Fitting an antibody to a Ryr domain

A surface that mixes charged and nonpolar side chains poses an awkward chemical problem: a binder has to displace water from both, and any polar group it buries needs a new partner. The site studied here, on a ryanodine receptor Ryr domain-containing protein from Hyphomonadaceae, was such a surface, with helices and loops that set methionines and aromatic rings among lysines and acidic residues.

The target sequence was: MDDAKLTAIARTVHEAMRGWVKAHDGTATPAWANAPKWMKDSSRESVLFAINNPDAPHSAQHDQWMEQKKRDGWTFGKTKDADKKTHPMLIPYDELPEFEQRKDAIVKALALSLSKPL

The starting binder, an antibody Fv, was: VH: EVQLQQSGPGLVKPSQTLSLTCAISGDFADSLFISWNWIRQSPSRGLEWLGRTYFRYKGDNDYAVSVKSRITINPDTSKNQFSLQLNSVTPEDTAVYYCARRLLLRISFKDFDGMNVWGQGTMVTVSS VL: QAVVTQPASVSGSPGQSITISCTGTSSDIGDFGSVSWYQQHPGKAPKLIIYEVSKAPSGISYRFSGSKSGNTASLTISGLQAEDEANYYCSSNSYLTSFGGGTKVTVL

Co-folded model of the target and the binder:
């Protein structure tokens, strides 16, 4: 997949998640044009992960993120604290709020569908 | 959209208890990734975080060391609000008191984490 | 107890760039991975403008940027405008939040 196509899919995923978050609790996030590089890169990484792991469960991105955090010494805590290395999302996927689980499912569905030839 | 509305008396006598309430609108307070905070501001101390509560982890609050012996923050799910009680106040507790929502929100692989919604502020004077 | 130090004031002319420093100790700030910046105009509540050193929430002007080097985080305001005249606070240690003393920005 060329870089232009990857970026186009990532933009669509970013805008879908922006709408999803806004609809859920009213939180506004930047539109793609105004998004900082790290947000654009994060969306591109999510799309690549989904395309490279089409048969993985919806939990796969979360599970990989948790494993990396645990390897770096992070543990569960009710609030995120980089000094104490605690994070509230260091819990099993099934224990995440349904809103969070559905974000992963939507990202995967969009990435796989849009990466296929028309 | 989430809005925070503060209420409570602006004058408290020394040695008494300061009590404030923060009413929440436009949010579901039982999310795992939201905490409800109290911060105060005075000319001499600047911004000072006092503590926070969690609707999902009721009674498992976090408090600043400087006020830990005197502070209580209570969530009230049925009224969609949370409160501050600060016991045994002195004139040094005179400040503008703010409530604030700290949100942790996952955006793809990355997250947002910040106090992104604040109440309007309540000036509290501790004086005879 | 977290201790973060900011200059009391910084000034600049319209259109210039200014930088505000936030210096902490390694024990409380560590790598500065959790530094946030707040803007506060007189009589108003603080507004989050930068979180996690360099990230901006929605609706924050691109003119605001954050960075760190060693135990010092920096907020840069480019293209300085009259509306940027405010107090700016850094915070460290996102668990037990600790605020700097604040920096008054004056636009000349």
């Amino acid at each position: 997949m060329d870089d232009a196509k990857l970026t186009a899919i990532a933009r669509t995923v970013h805008e879908a998640m922006r709408g999803w978050v806004k609809a859920h609790d009213g939180t506004a996030t930047p539109a793609w044009a105004n998004a900082p590089k790290w947000m654009k890169d994060s969306s591109r990484e999510s799309v690549l992960f989904a395309i490279n792991n089409p048969d993985a469960p919806h939990s796969a991105q979360h599970d990989q993120w948790m494993e990396q955090k645990k390897r770096d010494g992070w543990t569960f805590g009710k609030t995120k604290d980089a000094d104490k290395k605690t994070h509230p999302m260091l819990i099993p996927y099934d224990e995440l709020p349904e809103f969070e689980q559905r974000k992963d499912a939507i990202v995967k569905a969009l990435a796989l569908s849009l990466s296929k030839p028309l | 959209e989430v809005q925070l509305q503060q209420s409570g008396p602006g004058l408290v006598k020394p040695s008494q208890t300061l009590s404030l309430t923060c009413a929440i609108s436009g949010d579901f307070a039982d999310s795992l990734f939201i905490s409800w905070n109290w911060i105060r501001q005075s000319p001499s101390r600047g911004l000072e975080w006092l503590g926070r509560t969690y609707f999902r982890y009721k009674g498992d609050n976090d408090y600043a060391v400087s006020v830990k012996s005197r502070i209580t923050i209570n969530p009230d799910t049925s009224k969609n609000q949370f409160s501050l009680q600060l016991n045994s106040v002195t004139p040094e507790d005179t400040a503008v008191y703010y409530c604030a929502r700290r949100l942790l929100l996952r955006i793809s692989f990355k997250d947002f984490d910040g106090m992104n919604v604040w109440g309007q502020g309540t000036m509290v004077t501790v004086s005879s | 107890q977290a201790v973060v130090t900011q200059p009391a004031s910084v000034s600049g002319s319209p259109g210039q760039s200014i930088t505000i420093s936030c210096t902490g100790t390694s024990s409380d700030i560590g790598d500065f991975g959790s530094v946030s910046w707040y803007q506060q105009h007189p009589g108003k509540a603080p507004k989050l403008i930068i979180y996690e050193v360099s990230k901006a929430p929605s609706g924050i002007s691109y003119r605001f940027s954050g960075s760190k080097s060693g135990n010092t985080a920096s907020l840069t305001i480019s293209g300085l405008q009259a509306e940027d005249e405010a107090n700016y606070y850094c915070s460290s240690n996102s668990y037990l939040t600790s605020f700097g003393g604040g920096t008054k920005v004056t636009v000349l």

Residues were numbered sequentially along each chain, without an antibody numbering scheme. Each step edited the running best, initially the starting design, and was compared with it. However plausible they seem, all the structures and binding effects were computed, and none was measured.

The first step was heavy-chain R106H, in CDR-H3. Arg106 formed salt bridges with target Glu100 and Asp104, hydrogen-bonded to the Glu100 backbone and lay against Met89. Its own backbone bonded to target Lys103, despite their like charges. Carrying R106H, the binder was predicted to be impaired in binding relative to the running best. The variant could not be placed reliably on the target, but a shorter, mostly neutral histidine probably could not sustain the salt bridges.

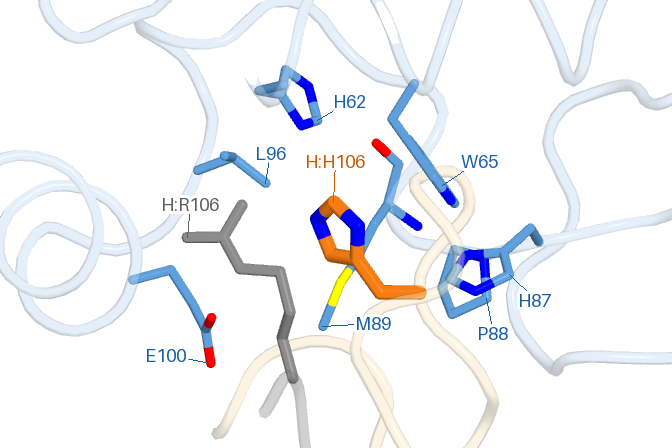
Heavy-chain R106H is shown near target Met89 and Glu100, with the old side chain gray, the new one orange and target residues blue. Dashes in these pictures mark polar contacts in a single prediction; the text counts only contacts that most of the models share.

The second step combined heavy-chain R102N with light-chain S94F. Arg102 hydrogen-bonded to the backbone of target Lys80, while Ser94 grazed target Lys80, Asp81 and Ala82. Once both edits were made, the binder was expected to grip more loosely than the running best. Its position was uncertain. Asparagine may have fallen short of the backbone, or phenylalanine may have crowded the target loop; this step could not separate the two.

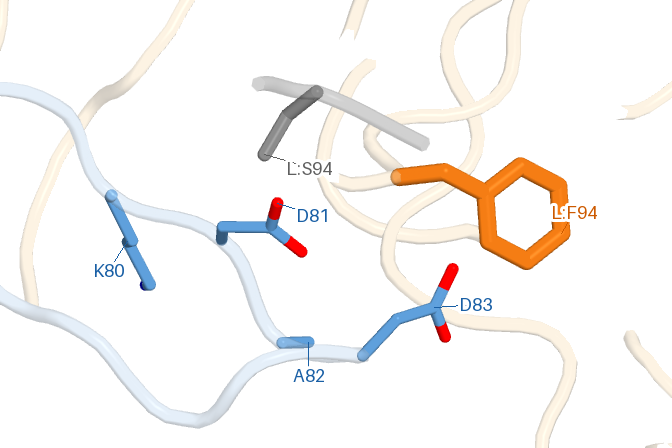
Light-chain S94F is shown with target Lys80, Asp81, Ala82 and Asp83.

The third step, light-chain I29V, changed a CDR-L1 residue with no consistent target contact. Carrying I29V, the modelled binder was probably no different in strength from the running best, and the edit was not kept. Val29 brushed target Asp83, and heavy-chain Ile107 gained contact with target Trp38, but neither seemed to matter much.

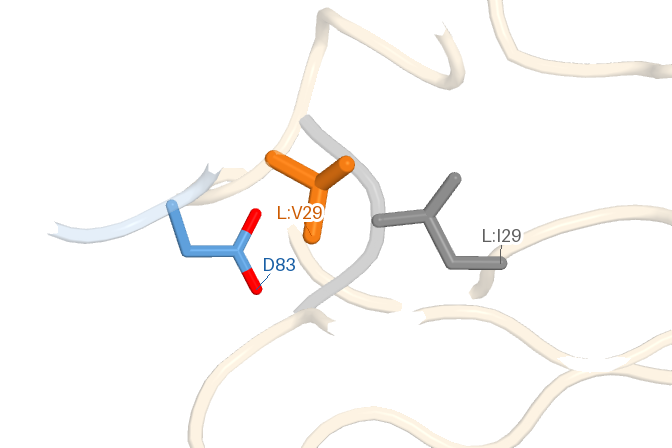
Light-chain I29V is shown beside target Asp83.

The fourth step made light-chain S94W alone, replacing the serine that skimmed target Lys80 through Ala82. In the prediction, S94W appeared to impair binding. No dependable arrangement emerged. A large ring probably fitted poorly beside this loop, which could also have been true of the earlier phenylalanine.

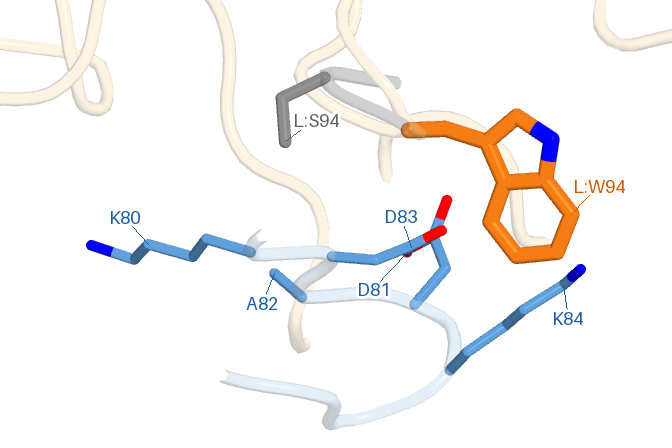
Light-chain S94W is shown along the target loop from Lys80 to Lys84.

The fifth step, heavy-chain R106Y, returned to the arginine that paired with target Glu100 and Asp104. When it was introduced, what we saw was looser predicted binding. The new contacts could not be established. Tyrosine offers bulk and a hydrogen-bonding tip but no positive charge, so this result, like that for histidine, suggested that the acidic pair favored a cation.

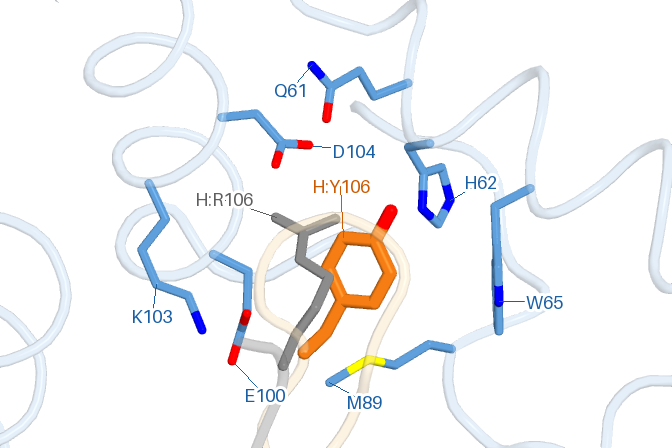
Heavy-chain R106Y is shown with target Met89, Glu100, Lys103 and Asp104.

The sixth step paired heavy-chain R106N, at the same salt-bridging arginine, with light-chain Y51I, at a framework tyrosine lightly touching target Trp38 and Met39. With these edits made, computed binding was likely to be poorer, and the geometry was unresolved. Loss of arginine's charge and reach would fit all the replacements at heavy-chain position 106, although Y51I may have contributed here.

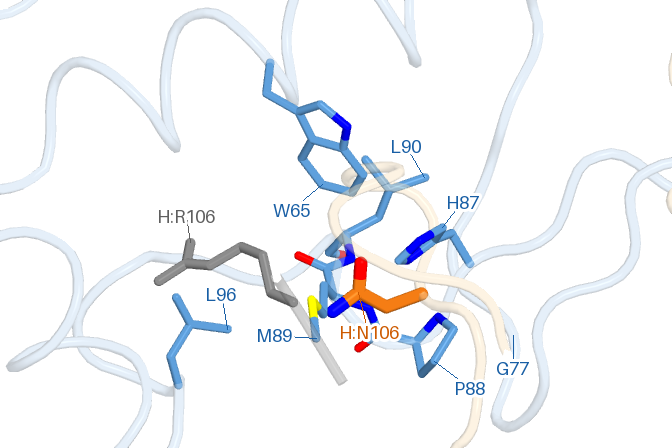
Heavy-chain R106N is shown near target Trp65, His87, Pro88 and Met89.

The seventh step brought in heavy-chain L104D and light-chain S34D. Leu104 rested against target Lys80, Pro88 and Met89, whereas Ser34 just reached target Ala82. Carrying both aspartates, the binder was impaired in predicted binding relative to the running best, which remained the starting design. There was no trustworthy structure to inspect. Burying a carboxylate against proline and methionine would plausibly be costly, but neither edit was tested alone.

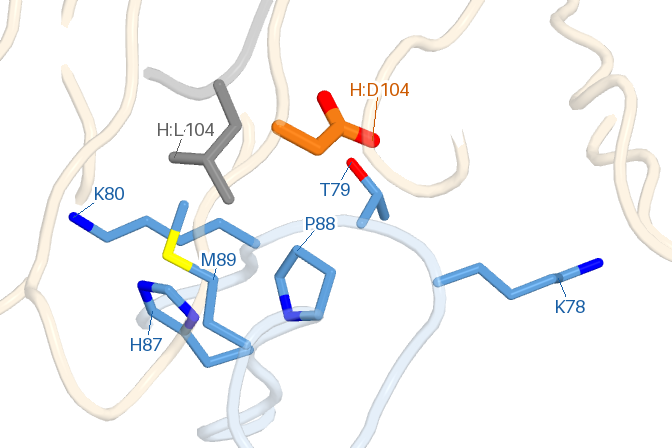
Heavy-chain L104D is shown with target Lys80, Pro88 and Met89.

The eighth step was heavy-chain K110S, replacing a lysine that lay against target Trp38 and Ser42. Once it was made, the binder was predicted to grip more tightly than the running best, and the edit was carried forward. Ser110 kept the Trp38 contact. Elsewhere, heavy-chain Phe33 lost contact with target Glu100, and light-chain Tyr95 with target Asp81. The contacts did not explain the gain; perhaps serine avoided the cost of confining a long, charged side chain that had no salt bridge.

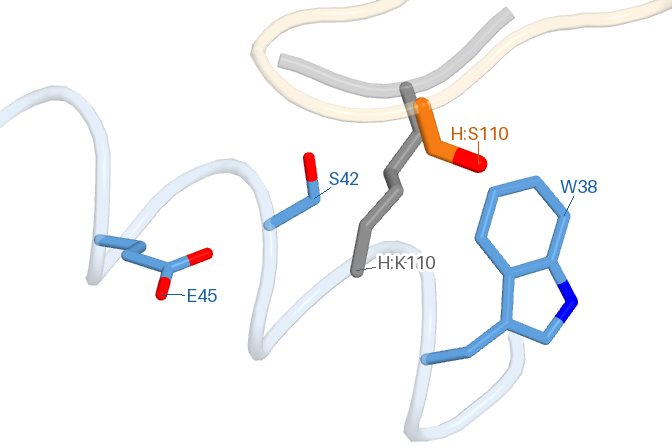
Heavy-chain K110S is shown with target Trp38, Ser42 and Glu45.

The ninth step was heavy-chain R101T. In the running best, Arg101 formed a salt bridge with target Asp25. Carrying R101T, the design was probably a far weaker binder, according to the prediction. Its placement was unreliable. Threonine could not supply the charge, and the size of the loss suggested that arginine might also have supported the shape of CDR-H3.

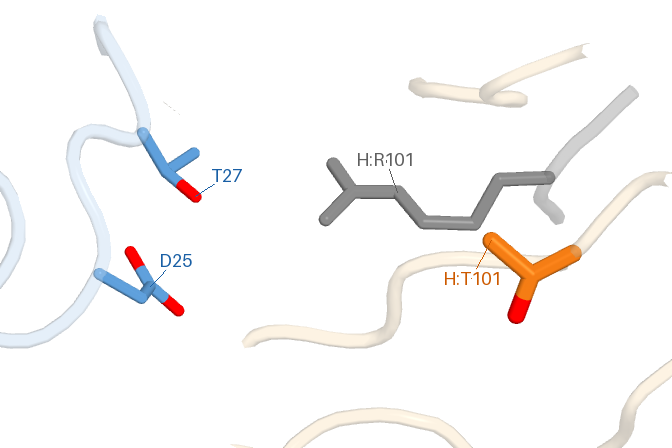
Heavy-chain R101T is shown beside target Asp25 and Thr27.

The tenth step combined heavy-chain L32M and S110T. Leu32 now lay against target Asp25, and Ser110 against target Trp38. Together the edits appeared to impair modelled binding and were dropped. Met32 instead met target Ile91, while Thr110 retained Trp38 and added packing and a backbone hydrogen bond with target Ser42. These contacts offered no clear cause, and neither edit could be singled out.

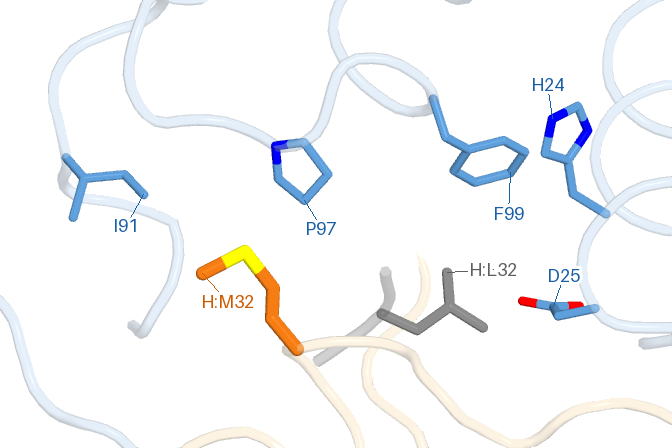
Heavy-chain L32M is shown with target Asp25, Ile91 and Pro97.

The eleventh step was light-chain Y95G, in CDR-L3. Tyr95 had originally touched target Thr79 and Asp81 but had no stable contact in the running best. When Y95G was introduced, we saw tighter predicted binding, and this variant became the running best. Gly95 made a backbone hydrogen bond to target Asp81, light-chain Ser94 settled against target Asp83, and heavy-chain Asp111 against target Lys80. Removing an idle ring and freeing the backbone probably let the loops approach more closely.

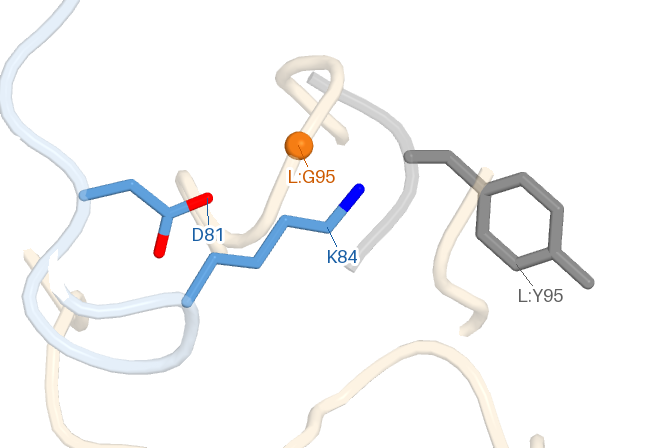
Light-chain Y95G is shown with target Asp81 and Lys84.

The twelfth step joined heavy-chain I107W with light-chain A56R. Ile107 only grazed target Thr29 and Ser42, as Ala56 did target Pro30. With both made, binding was expected to be better, and both were carried forward. Trp107 nestled among target His14, Met17, Arg18, Thr29, Trp38 and Met39, with hydrogen bonds to His14 and Ser43 and a backbone bond to Ser42. Arg56 merely brushed target Pro36. Heavy-chain Asp113 gained contact with target Lys80, and light-chain Ser58 lost target Ala28. The indole, broad and nonpolar but bearing an NH group, plausibly filled an underused pocket, although no variant isolated its contribution.

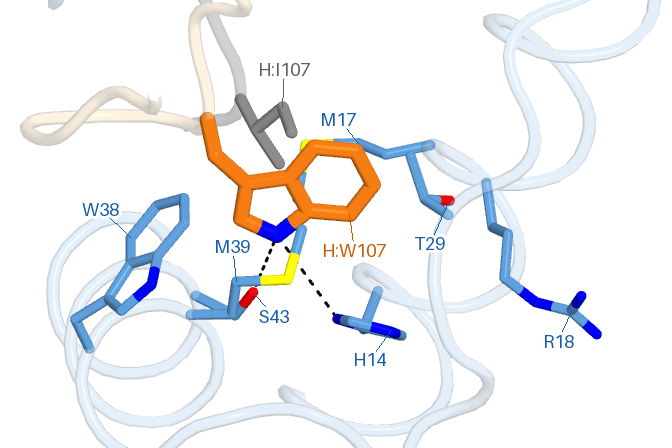
Heavy-chain I107W is shown with target His14, Met17, Arg18, Trp38, Met39 and Ser43.

The thirteenth step, light-chain S54D, changed a CDR-L2 serine that made no lasting target contact. Carrying S54D, the binder was essentially unchanged in predicted binding relative to the running best, so serine stayed. Asp54 found no steady partner either, and its charge presumably remained in water.

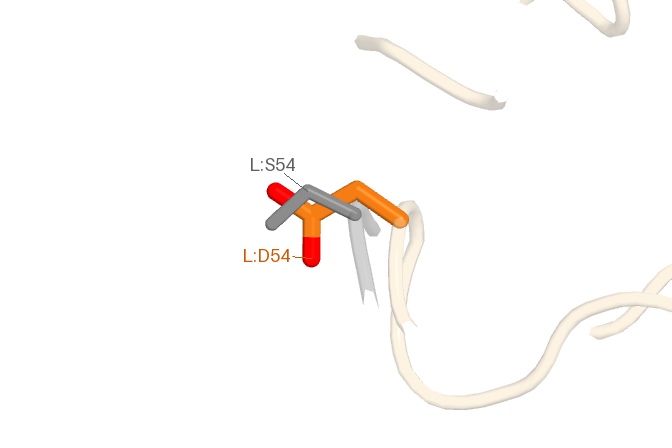
Light-chain S54D is shown with no target residue near enough to draw.

The fourteenth step was heavy-chain L105I, at a leucine resting on target Val21. Once it was made, the binder was expected to grip more loosely than the running best. Ile105 kept Val21 and added target Thr27, and heavy-chain Leu104 regained target Met89. However, heavy-chain Phe109 left target Phe49, and heavy-chain Ser110 lost a backbone hydrogen bond it had by then formed with target Ser42. Branching nearer the backbone may have shifted the rest of CDR-H3.

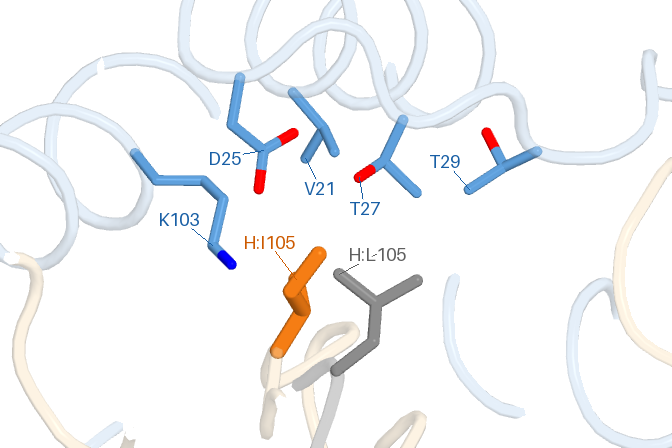
Heavy-chain L105I is shown near target Val21, Asp25 and Thr27.

The fifteenth step combined heavy-chain L103S and S108L. Leu103 lightly touched target Thr27, while Ser108 sat against target Ser42 and hydrogen-bonded to Ser46. Carrying both, the modelled design was probably a weaker binder than the running best. Ser103 had no regular contact. Leu108 reached target Met17, Ser42, Ser43, Ser46 and Val107 but lacked the hydrogen bond, and heavy-chain Tyr54 exchanged packing for a hydrogen bond at target Thr79. The added bulk may not have repaid the lost bond to Ser46, though L103S could also have been responsible.

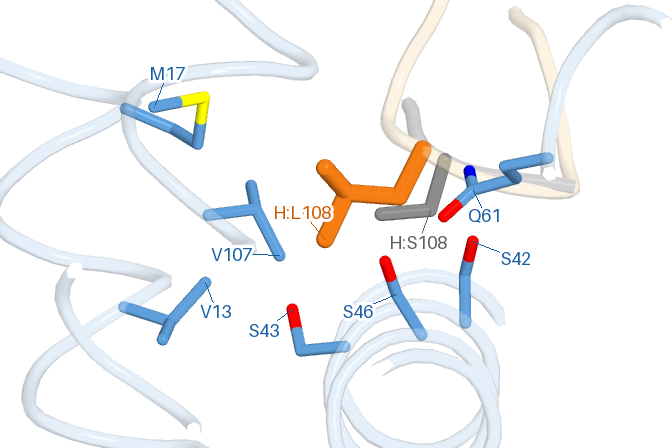
Heavy-chain S108L is shown with target Met17, Ser42, Ser43, Ser46 and Val107.

The overall best was the design from the twelfth step, carrying heavy-chain I107W and K110S and light-chain A56R and Y95G. It was predicted to bind far better than the start, with a confidently modelled interface.

Its sequence was: VH: EVQLQQSGPGLVKPSQTLSLTCAISGDFADSLFISWNWIRQSPSRGLEWLGRTYFRYKGDNDYAVSVKSRITINPDTSKNQFSLQLNSVTPEDTAVYYCARRLLLRWSFSDFDGMNVWGQGTMVTVSS VL: QAVVTQPASVSGSPGQSITISCTGTSSDIGDFGSVSWYQQHPGKAPKLIIYEVSKRPSGISYRFSGSKSGNTASLTISGLQAEDEANYYCSSNSGLTSFGGGTKVTVL

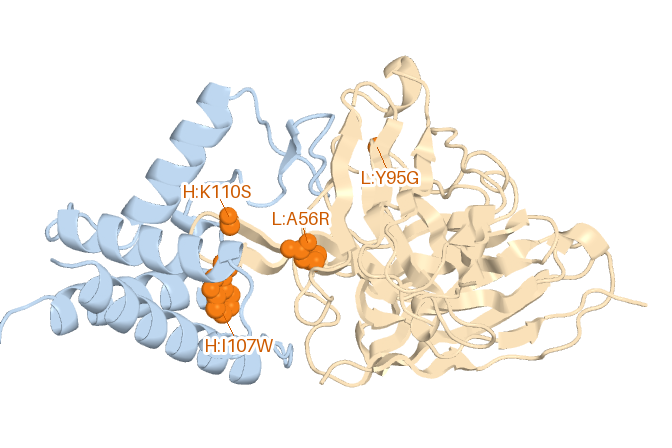
The final complex is shown with the target pale blue, the binder pale orange and side chains that differ from the start as orange spheres.

The predictions favored an interface carried by CDR-H3. On the heavy chain, they preferred long, positive side chains at Arg106, facing target Glu100 and Asp104, and at Arg101, which paired with target Asp25 earlier and bonded to Thr27 in the final model. Nonpolar packing came from heavy-chain Leu104 and Phe33 at target Pro88, Leu105 at target Val21, and Phe109 at target Phe49 and Trp65. The large aromatic Trp107, introduced together with light-chain Arg56, sat among the target helices. Small, polar serines suited heavy-chain positions 108 and 110, with the clearer evidence at 110.

Along the target's charged loop, the favored design offered acids to the lysines: heavy-chain Asp60 and Asp62 to Lys78, and heavy-chain Asp111 and light-chain Glu52 to Lys80. Small residues at light-chain positions 94 and 95 accompanied a close fit, with the backbone of light-chain residues 31 to 34 bonding to target Asp83. The predictions argued against removing heavy-chain Arg101 or Arg106, placing a large ring at light-chain position 94, or moving the branch of heavy-chain Leu105. More tentatively, since the edits came in pairs, they disfavored an acid at heavy-chain position 104 and bulk at 108.